Interviewer: What surface of the target does this antibody cover?

Designer: The target is an HMA domain-containing protein from Actinomycetes, possibly just one domain of it. The antibody Fv lies along the exposed face of one helix and reaches the end of another and the adjoining loop. The surface mixes small nonpolar side chains with polar and acidic ones.

Interviewer: Here is the target sequence: MDTTTDASAPVNAATDASLVEASFGVAGMTCGNCVAHVTQELTAIDGVDAVEVDLVNGGVSGVTVRSRAPISDAAIAAAVEEAGYRVAER

And here are the starting heavy and light chains: VH: QVQLQESGPGLVKPSQTLSLTCSFSGFSGPISSMIVGWIRQPSGKGLEWLAYILNKELKQYNPSLKSRLTISKDTSKNQVSLKITSVTAADTAVYFCAREKRFGFDYWGQGTLVTVSS VL: DIQMTQSTSSLSASVGDRVTITCRASQRINNILAWYQQKPGKAVKLLIYYASKLQSGVPSRFSGSGSGTDYTLTISSLQQEDFATYFCQQGFGDHYTFGQGTKLEIK

Modelled complex:
């Protein structure tokens, strides 16, 4: 897997207690302002180290959160709603 | 308990660079997770949005002023800074910093007056 | 850029009056519209976000309404402390813009 592997496969850190990844979709983002607001609310969740957004203008954007411990789906949904959007399938 | 405080030079000569600093206290989260904006108001006039910053990759400027503006954040000092180059009398205003949420500004500083005078 | 127009620059009213202040956007802004109160010597205060949602700590006599391009701030029973200047602001575009303001004065 790893000798010629592209970067598409995330490292699962849950069993090592280092970093945990959660990936989900966010519907309705259209611009950098939207990305900034979603990033702000997700980063404010306790234990979040990084947020990455793959913006799809007007569609379902991919969002990845890296954290020291698992983040509940409820906390993610609440943060995305606080930013003015909703979690969706990607 | 939450406070934003602007600091600026008061008086600046034309063609110089205006430097402003916003300091934060009493917020429950670090400023690295906060969107901070700058807004100005010339005497007796309306409010003009200047810029916002979350981080180096996520910031935006008023297009009419973009070539003269630089916004930055120093998380170790809990400060956000704004620079405006090549100032003229049109830049005389009260300058506010504010925290941005929900595409608006939910906490504002008291403002600092900057006068550009030859 | 999206221009925000507050057609009335000042209003006179008495304590107890119902007051409406209007704001028009140059294009649709999907209810991403905030209202602010400004008094001399005080920090600017957010009243309403998302066109109709009341900010925490703001008295319930303040309400917002509207959609598309036309938005309204209503004060249902004016109090002495409500004499101030009111601004609308759109956050829908890439670059935020404010209305010119409406000054509410004692009659």
């Amino acid at each position: 897997m790893d000798t010629t592997t592209d970067a598409s496969a995330p490292v699962n850190a849950a069993t090592d207690a280092s970093l945990v990844e959660a990936s989900f979709g966010v519907a309705g983002m259209t611009c950098g302002n939207c990305v900034a607001h979603v990033t702000q609310e997700l980063t404010a969740i306790d234990g979040v180290d990084a947020v990455e957004v793959d913006l799809v203008n007007g569609g379902v954007s991919g969002v990845t959160v890296r954290s020291r411990a698992p983040i509940s789906d409820a906390a993610i949904a609440a943060a995305v709603e606080e930013a003015g959007y909703r979690v969706a399938e990607r | 308990q939450v406070q934003l405080q602007e600091s600026g030079p008061g008086l600046v000569k034309p063609s110089q660079t205006l430097s402003l600093t916003c300091s934060f206290s009493g917020f429950s989260g670090p400023i690295s997770s906060m969107i901070v904006g700058w807004i100005r108001q010339p005497s007796g006039k309306g409010l003009e949005w200047l810029a916002y910053i979350l981080n180096k990759e996520l910031k935006q400027y008023n297009p009419s002023l973009k070539s003269r503006l630089t916004i930055s954040k120093d998380t170790s000092k809990n400060q956000v800074s704004l620079k405006i180059t090549s100032v003229t009398a049109a830049d005389t205003a009260v300058y506010f910093c504010a925290r941005e949420k929900r595409f608006g500004f939910d906490y504002w500083g008291q403002g600092t007056l900057v006068t550009v005078s030859s | 850029d999206i221009q925000m127009t507050q057609s009335t620059s000042s209003l006179s009213a008495s304590v107890g009056d119902r007051v409406t202040i209007t704001c028009r956007a140059s294009q649709r802004i999907n209810n991403i519209l905030a209202w602010y109160q400004q008094k001399p010597g005080k920090a600017v205060k957010l009243l309403i976000y998302y066109a109709s949602k009341l900010q925490s700590g703001v008295p319930s006599r303040f309400s917002g309404s509207g959609s598309g391009t036309d938005y309204t701030l209503t004060i249902s029973s004016l109090q002495q402390e409500d004499f101030a200047t009111y601004f609308c602001q759109q956050g829908f575009g890439d670059h935020y813009t404010f209305g010119q303001g409406t000054k509410l004065e004692i009659k």

How should we read the results?

Designer: The structures and all shifts in binding come from computation, not from measurement. Residues are numbered sequentially along each chain, not by an antibody scheme. Antibody residues are called heavy or light, and the others belong to the target.

Interviewer: What does heavy S33T do in CDR-H1?

Designer: It is predicted to be neutral. Heavy Ser33 rests against target Thr43, and threonine, with its extra methyl group, also reaches Ala44. That added contact brings no evident benefit, so the starting design stays.

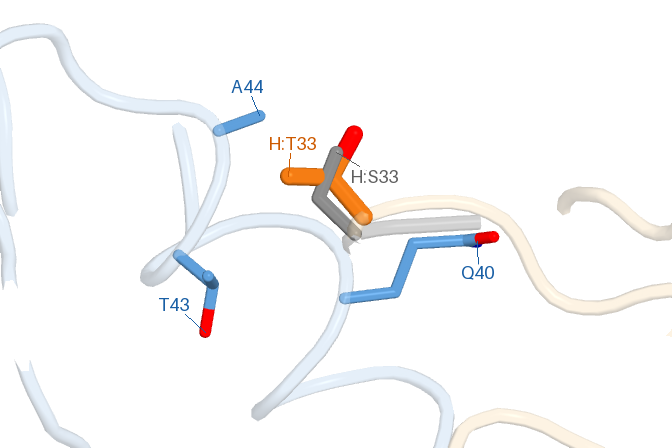
Heavy S33T is shown with the old side chain in gray, the new one in orange, and target Gln40, Thr43 and Ala44 in blue. Dashes in these pictures mark polar contacts in a single prediction; the text counts only contacts that most of the models share.

Interviewer: And heavy I35V, in the same loop?

Designer: The modelled interaction gets much weaker. Heavy Ile35 fits against target Ala36, His37 and Gln40, and its backbone hydrogen-bonds to Gln40. Valine is only one carbon smaller, yet no reliable bound arrangement emerges. That carbon may be needed to fill the space against the helix, and isoleucine stays.

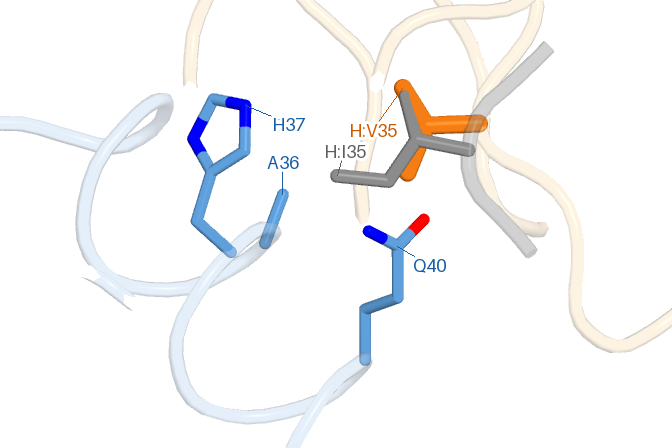
Heavy I35V appears beside target Ala36, His37 and Gln40.

Interviewer: How does heavy K101R fare in CDR-H3?

Designer: It comes out ahead in the prediction. Heavy Lys101 forms a salt bridge with target Glu41, while arginine pairs with both Glu41 and Glu82 and also lies against Glu82. Its broad, positively charged guanidinium group probably suits the gap between these acids. This becomes the best design so far.

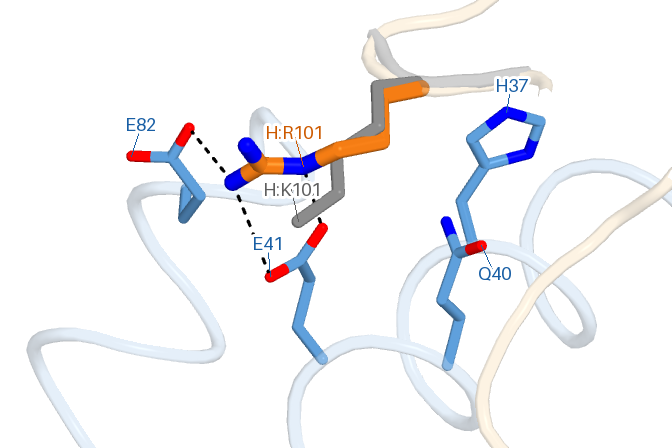
Heavy K101R is drawn with target His37, Gln40, Glu41 and Glu82.

Interviewer: With that arginine in place, what about heavy I35N?

Designer: That design is expected to be a far weaker binder. Asparagine puts a polar amide where isoleucine met target Ala36, His37 and Gln40, and the complex cannot be placed with confidence. Together with valine, this suggests the site needs both nonpolar character and enough bulk. The edit is dropped.

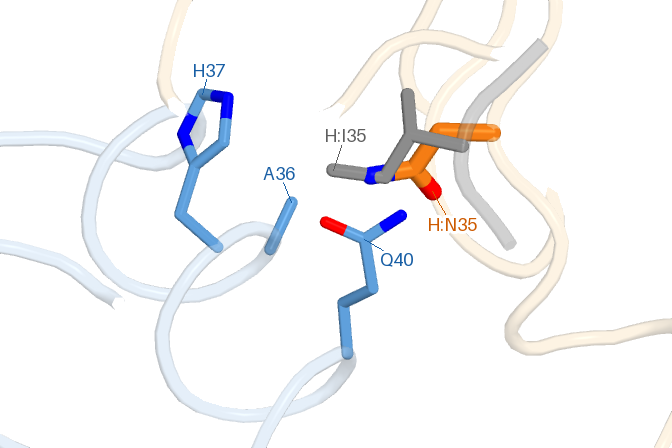
Target Ala36, His37 and Gln40 accompany heavy I35N.

Interviewer: What does heavy S33T do on this new background?

Designer: It is predicted to be tolerated, with no gain. Here threonine touches only target Thr43, just as serine does, and serine is retained.

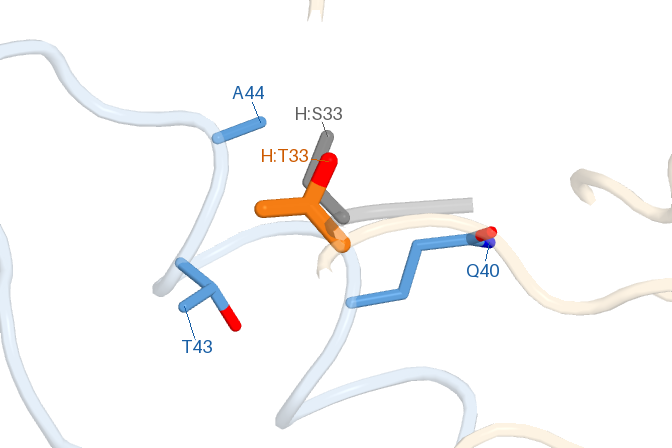
Heavy S33T is shown near target Gln40, Thr43 and Ala44.

Interviewer: What happens with heavy R101L/light Y96F?

Designer: The pair is predicted to be severely damaging. Leucine lacks the charge that tied heavy Arg101 to target Glu41 and Glu82. In CDR-L3, light Tyr96 touches and hydrogen-bonds to target Asn33, and phenylalanine lacks its hydroxyl. There is no dependable model of the new contacts, and the loss cannot be divided between the edits. Neither is kept.

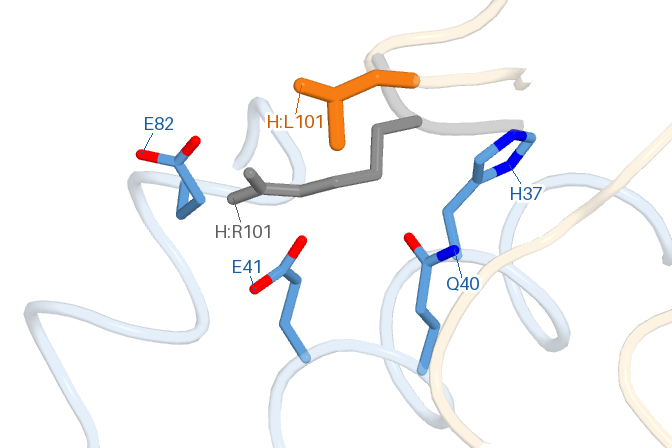
Heavy R101L appears with target His37, Gln40, Glu41 and Glu82.

Interviewer: And heavy S33A?

Designer: The modelled interaction is essentially unchanged. Alanine still meets target Thr43, which suggests the serine hydroxyl contributes little. The best design so far stays as it is.

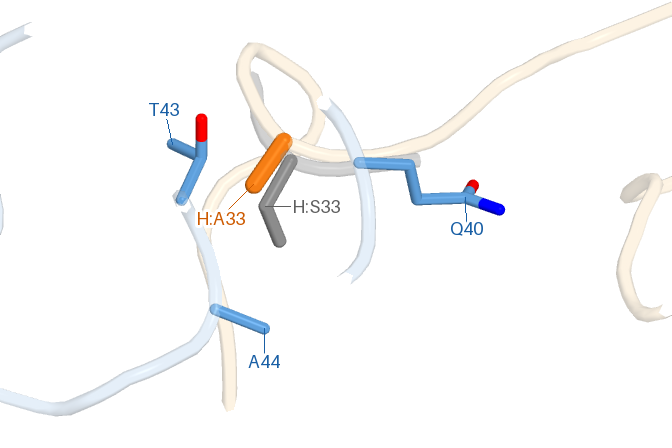
Heavy S33A is drawn beside target Gln40, Thr43 and Ala44.

Interviewer: In CDR-H2, what comes of heavy Y52P?

Designer: It comes out behind in the prediction. Heavy Tyr52 leans on target Asn33, whereas proline makes no lasting contact with the target. Proline probably lacks the reach, and it may also constrain the backbone. Tyrosine stays.

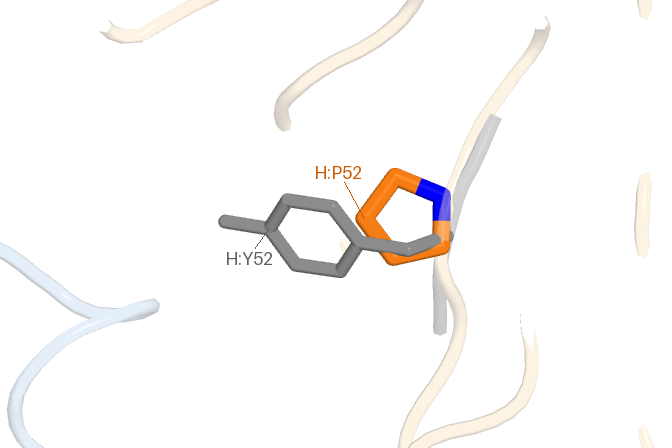
Heavy Y52P is shown with the old binder laid onto the new pose.

Interviewer: What about heavy F103N, in CDR-H3?

Designer: It is predicted to be deleterious. Heavy Phe103 nestles among target Asn33, Cys34, His37 and Tyr85, with a hydrogen bond from its backbone to His37. Asparagine touches and hydrogen-bonds to His37 alone. Heavy Tyr52 gains contact with target Ala36, and light Tyr96 a hydrogen bond to His37, but these apparently do not make up for the missing ring. The edit is set aside.

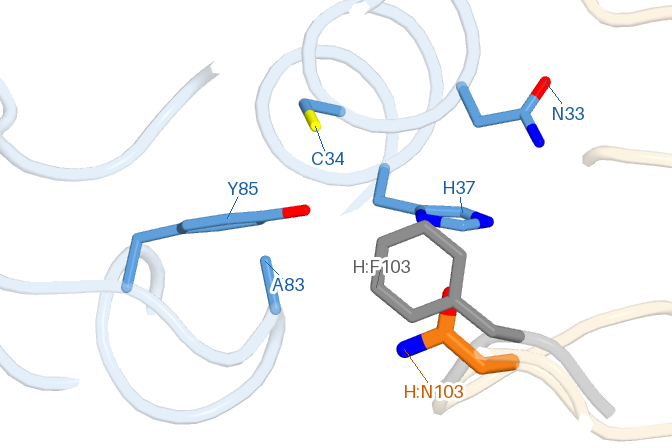
Heavy F103N appears among target Asn33, Cys34, His37, Ala83 and Tyr85.

Interviewer: How does heavy R101Y compare?

Designer: It falls far behind in the prediction. Tyrosine is large but uncharged, so it cannot replace the salt bridges to target Glu41 and Glu82. No trustworthy placement results, though the outcome suggests that bulk is no substitute for charge here. Arginine remains.

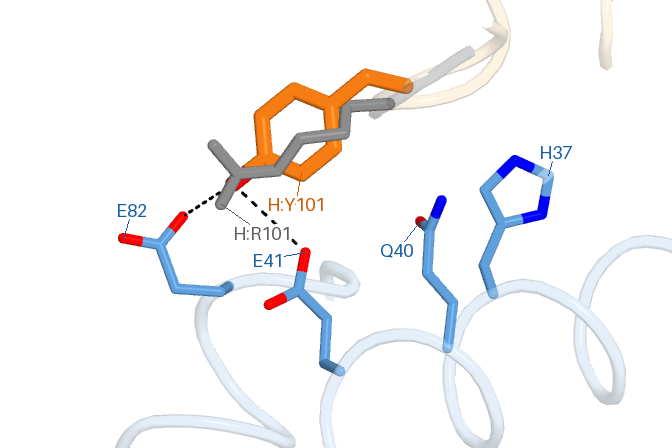
Heavy R101Y is shown with target His37, Gln40, Glu41 and Glu82.

Interviewer: And heavy F103H?

Designer: The modelled interaction gets much stronger. Histidine gives up phenylalanine's contacts with target Asn33 and Cys34 but stays against His37, and it hydrogen-bonds to Tyr85 and the backbone of Ala83. Elsewhere, heavy Arg101 settles against target Glu41, heavy Arg102 against Glu82, and light Asp94 against Cys31.

Phenylalanine offers a ring and asparagine offers polar groups. Histidine has both, which may be why it suits this partly polar site. It joins heavy Arg101 in the best design so far.

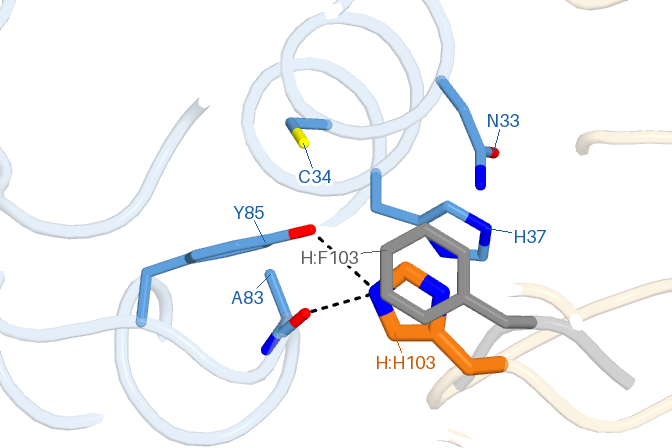
Heavy F103H is drawn among target Asn33, Cys34, His37, Ala83 and Tyr85.

Interviewer: What follows from heavy R101S/light Y96I?

Designer: This design is expected to be a much weaker binder. Heavy Ser101 only grazes target His37, Gln40 and Glu41, and the salt bridges are gone. Light Ile96 loses the hold that tyrosine had on target Asn33. The missing charge is a plausible cause, but this design does not separate the edits, and both are discarded.

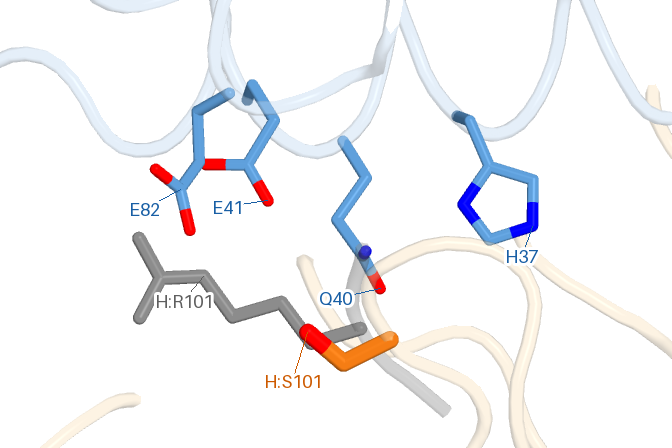
Target His37, Gln40, Glu41 and Glu82 are shown around heavy R101S.

Interviewer: What does light D94S do in CDR-L3?

Designer: It is predicted to be damaging. Light Asp94 sits against target Cys31 and hydrogen-bonds to the backbone of Asn33, while serine keeps no stable contact. Backbone NH groups at the start of a helix often welcome a carboxylate, which may explain the preference. Aspartate is kept.

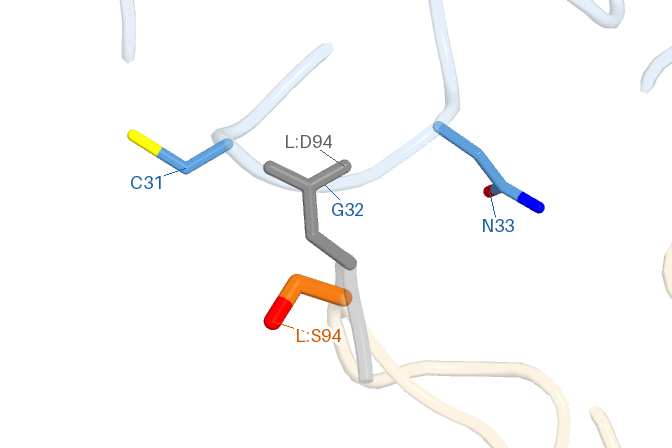
Light D94S appears beside target Cys31, Gly32 and Asn33.

Interviewer: What about heavy E57R/light Y96S?

Designer: Together they are predicted to be advantageous. Heavy position 57, in CDR-H2, has no persistent contact with the target as either glutamate or arginine. Light Ser96 loses tyrosine's packing and hydrogen bond with target Asn33, while heavy His103 gains packing against Tyr85.

These contacts do not clearly explain the gain. The smaller residue might let CDR-H3 settle, or the charge reversal might suit an acidic target, but neither edit can be credited alone. Both go into the best design so far.

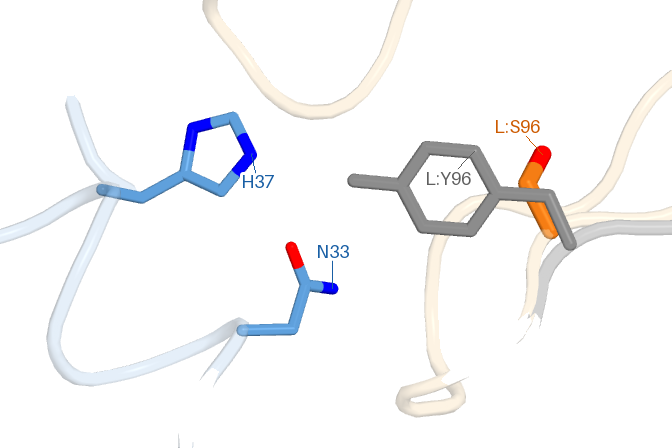
Light Y96S is drawn with target Asn33 and His37.

Interviewer: How does heavy R101N do from there?

Designer: The modelled interaction gets weaker. Asparagine makes a hydrogen bond to target Gln40, but loses arginine's packing against Glu41 and its salt bridges to Glu41 and Glu82. A short, neutral side chain seems a poor match for those acids, so arginine stays.

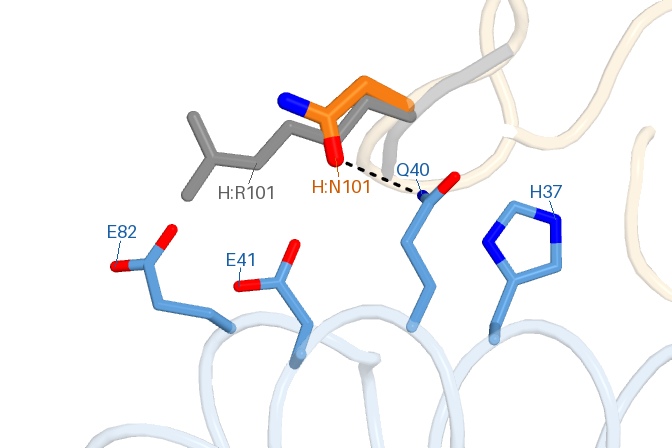
Heavy R101N is shown near target His37, Gln40, Glu41 and Glu82.

Interviewer: And heavy Y52T/L54D, both in CDR-H2?

Designer: That combination is predicted to be strongly deleterious. Heavy Thr52 loses tyrosine's contact with target Asn33, including a hydrogen bond to its backbone. Heavy Leu54 covered target Ala36 and Thr39, whereas aspartate meets only Ala36, and heavy Leu58 comes away from Val35 and Ala36.

Heavy Asn55 gains a hydrogen bond to the backbone of target Ala36, and light Tyr50 gains contact with Gly84, but these seem insufficient. A charge on this largely nonpolar patch is probably costly, though the lost tyrosine may matter as much. Neither edit is carried forward.

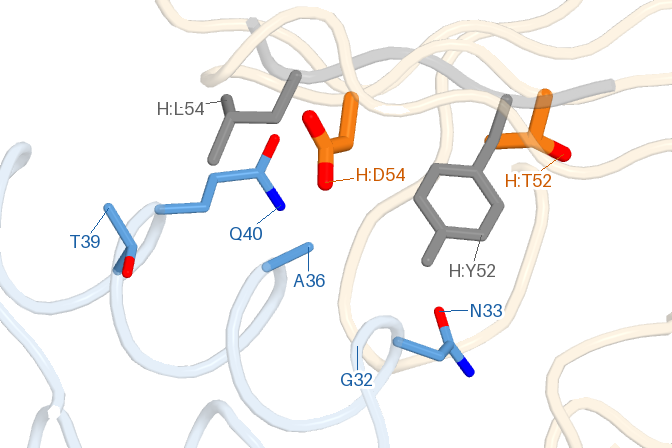
Heavy Y52T/L54D appears with target Gly32, Asn33, Ala36, Thr39 and Gln40.

Interviewer: What is the result of heavy S33E/L58I?

Designer: It comes out behind in the prediction. Heavy Glu33 touches target Thr43 as serine did. At heavy position 58, leucine lay against target Val35 and Ala36, while isoleucine shifts to Ala36 and Thr39. Either the lost Val35 contact or the added negative charge could be responsible, and both edits are left out.

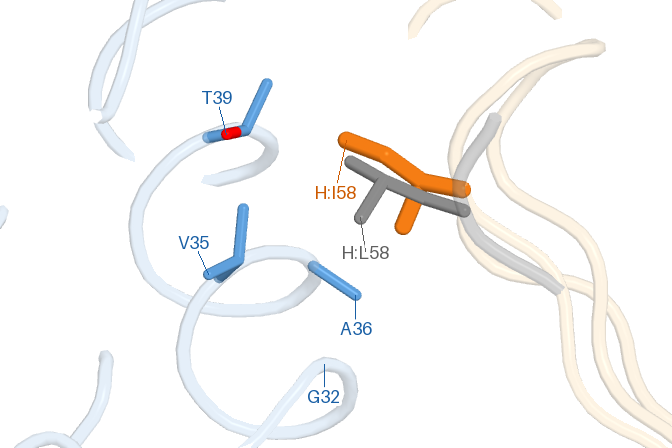
Heavy L58I is drawn beside target Gly32, Val35, Ala36 and Thr39.

Interviewer: Which design is best overall?

Designer: The one carrying heavy E57R/K101R/F103H and light Y96S. It is expected to be a far stronger binder than the start, and its interface is predicted with confidence.

Its sequence is: VH: QVQLQESGPGLVKPSQTLSLTCSFSGFSGPISSMIVGWIRQPSGKGLEWLAYILNKRLKQYNPSLKSRLTISKDTSKNQVSLKITSVTAADTAVYFCARERRHGFDYWGQGTLVTVSS VL: DIQMTQSTSSLSASVGDRVTITCRASQRINNILAWYQQKPGKAVKLLIYYASKLQSGVPSRFSGSGSGTDYTLTISSLQQEDFATYFCQQGFGDHSTFGQGTKLEIK

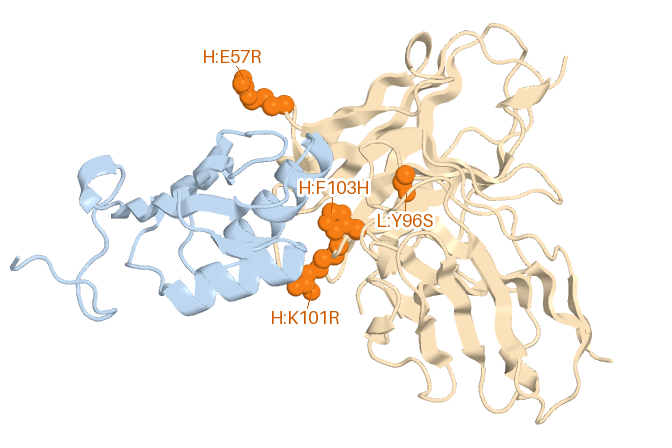
The whole final complex shows the target in pale blue and the binder in pale orange, with side chains that differ from the start as orange spheres.

Interviewer: So what does this target want from a binder?

Designer: In CDR-H3, the predictions favor a long, positive arginine at heavy 101 to span target Glu41 and Glu82, and histidine at heavy 103, a polar ring that lies against His37 and hydrogen-bonds to Ala83 and Tyr85. Along the helix they favor nonpolar bulk, most clearly heavy Ile35, and probably heavy Leu54 and Leu58, which changed only in paired edits. Around target Asn33 they prefer the ring of heavy Tyr52 and the carboxylate of light Asp94. Heavy Glu100, heavy Arg102 and light Tyr50 add modelled polar contacts, but no edit tests them.

Heavy position 33 accepts serine, threonine or alanine, and light Tyr96 can give way to serine, at least alongside heavy Arg57. The predictions argue against shrinking heavy Ile35 or making it polar, removing the charge at heavy 101 or light 94, and losing the rings at heavy 52 and 103. More tentatively, they argue against placing an acid on the nonpolar patch around target Ala36.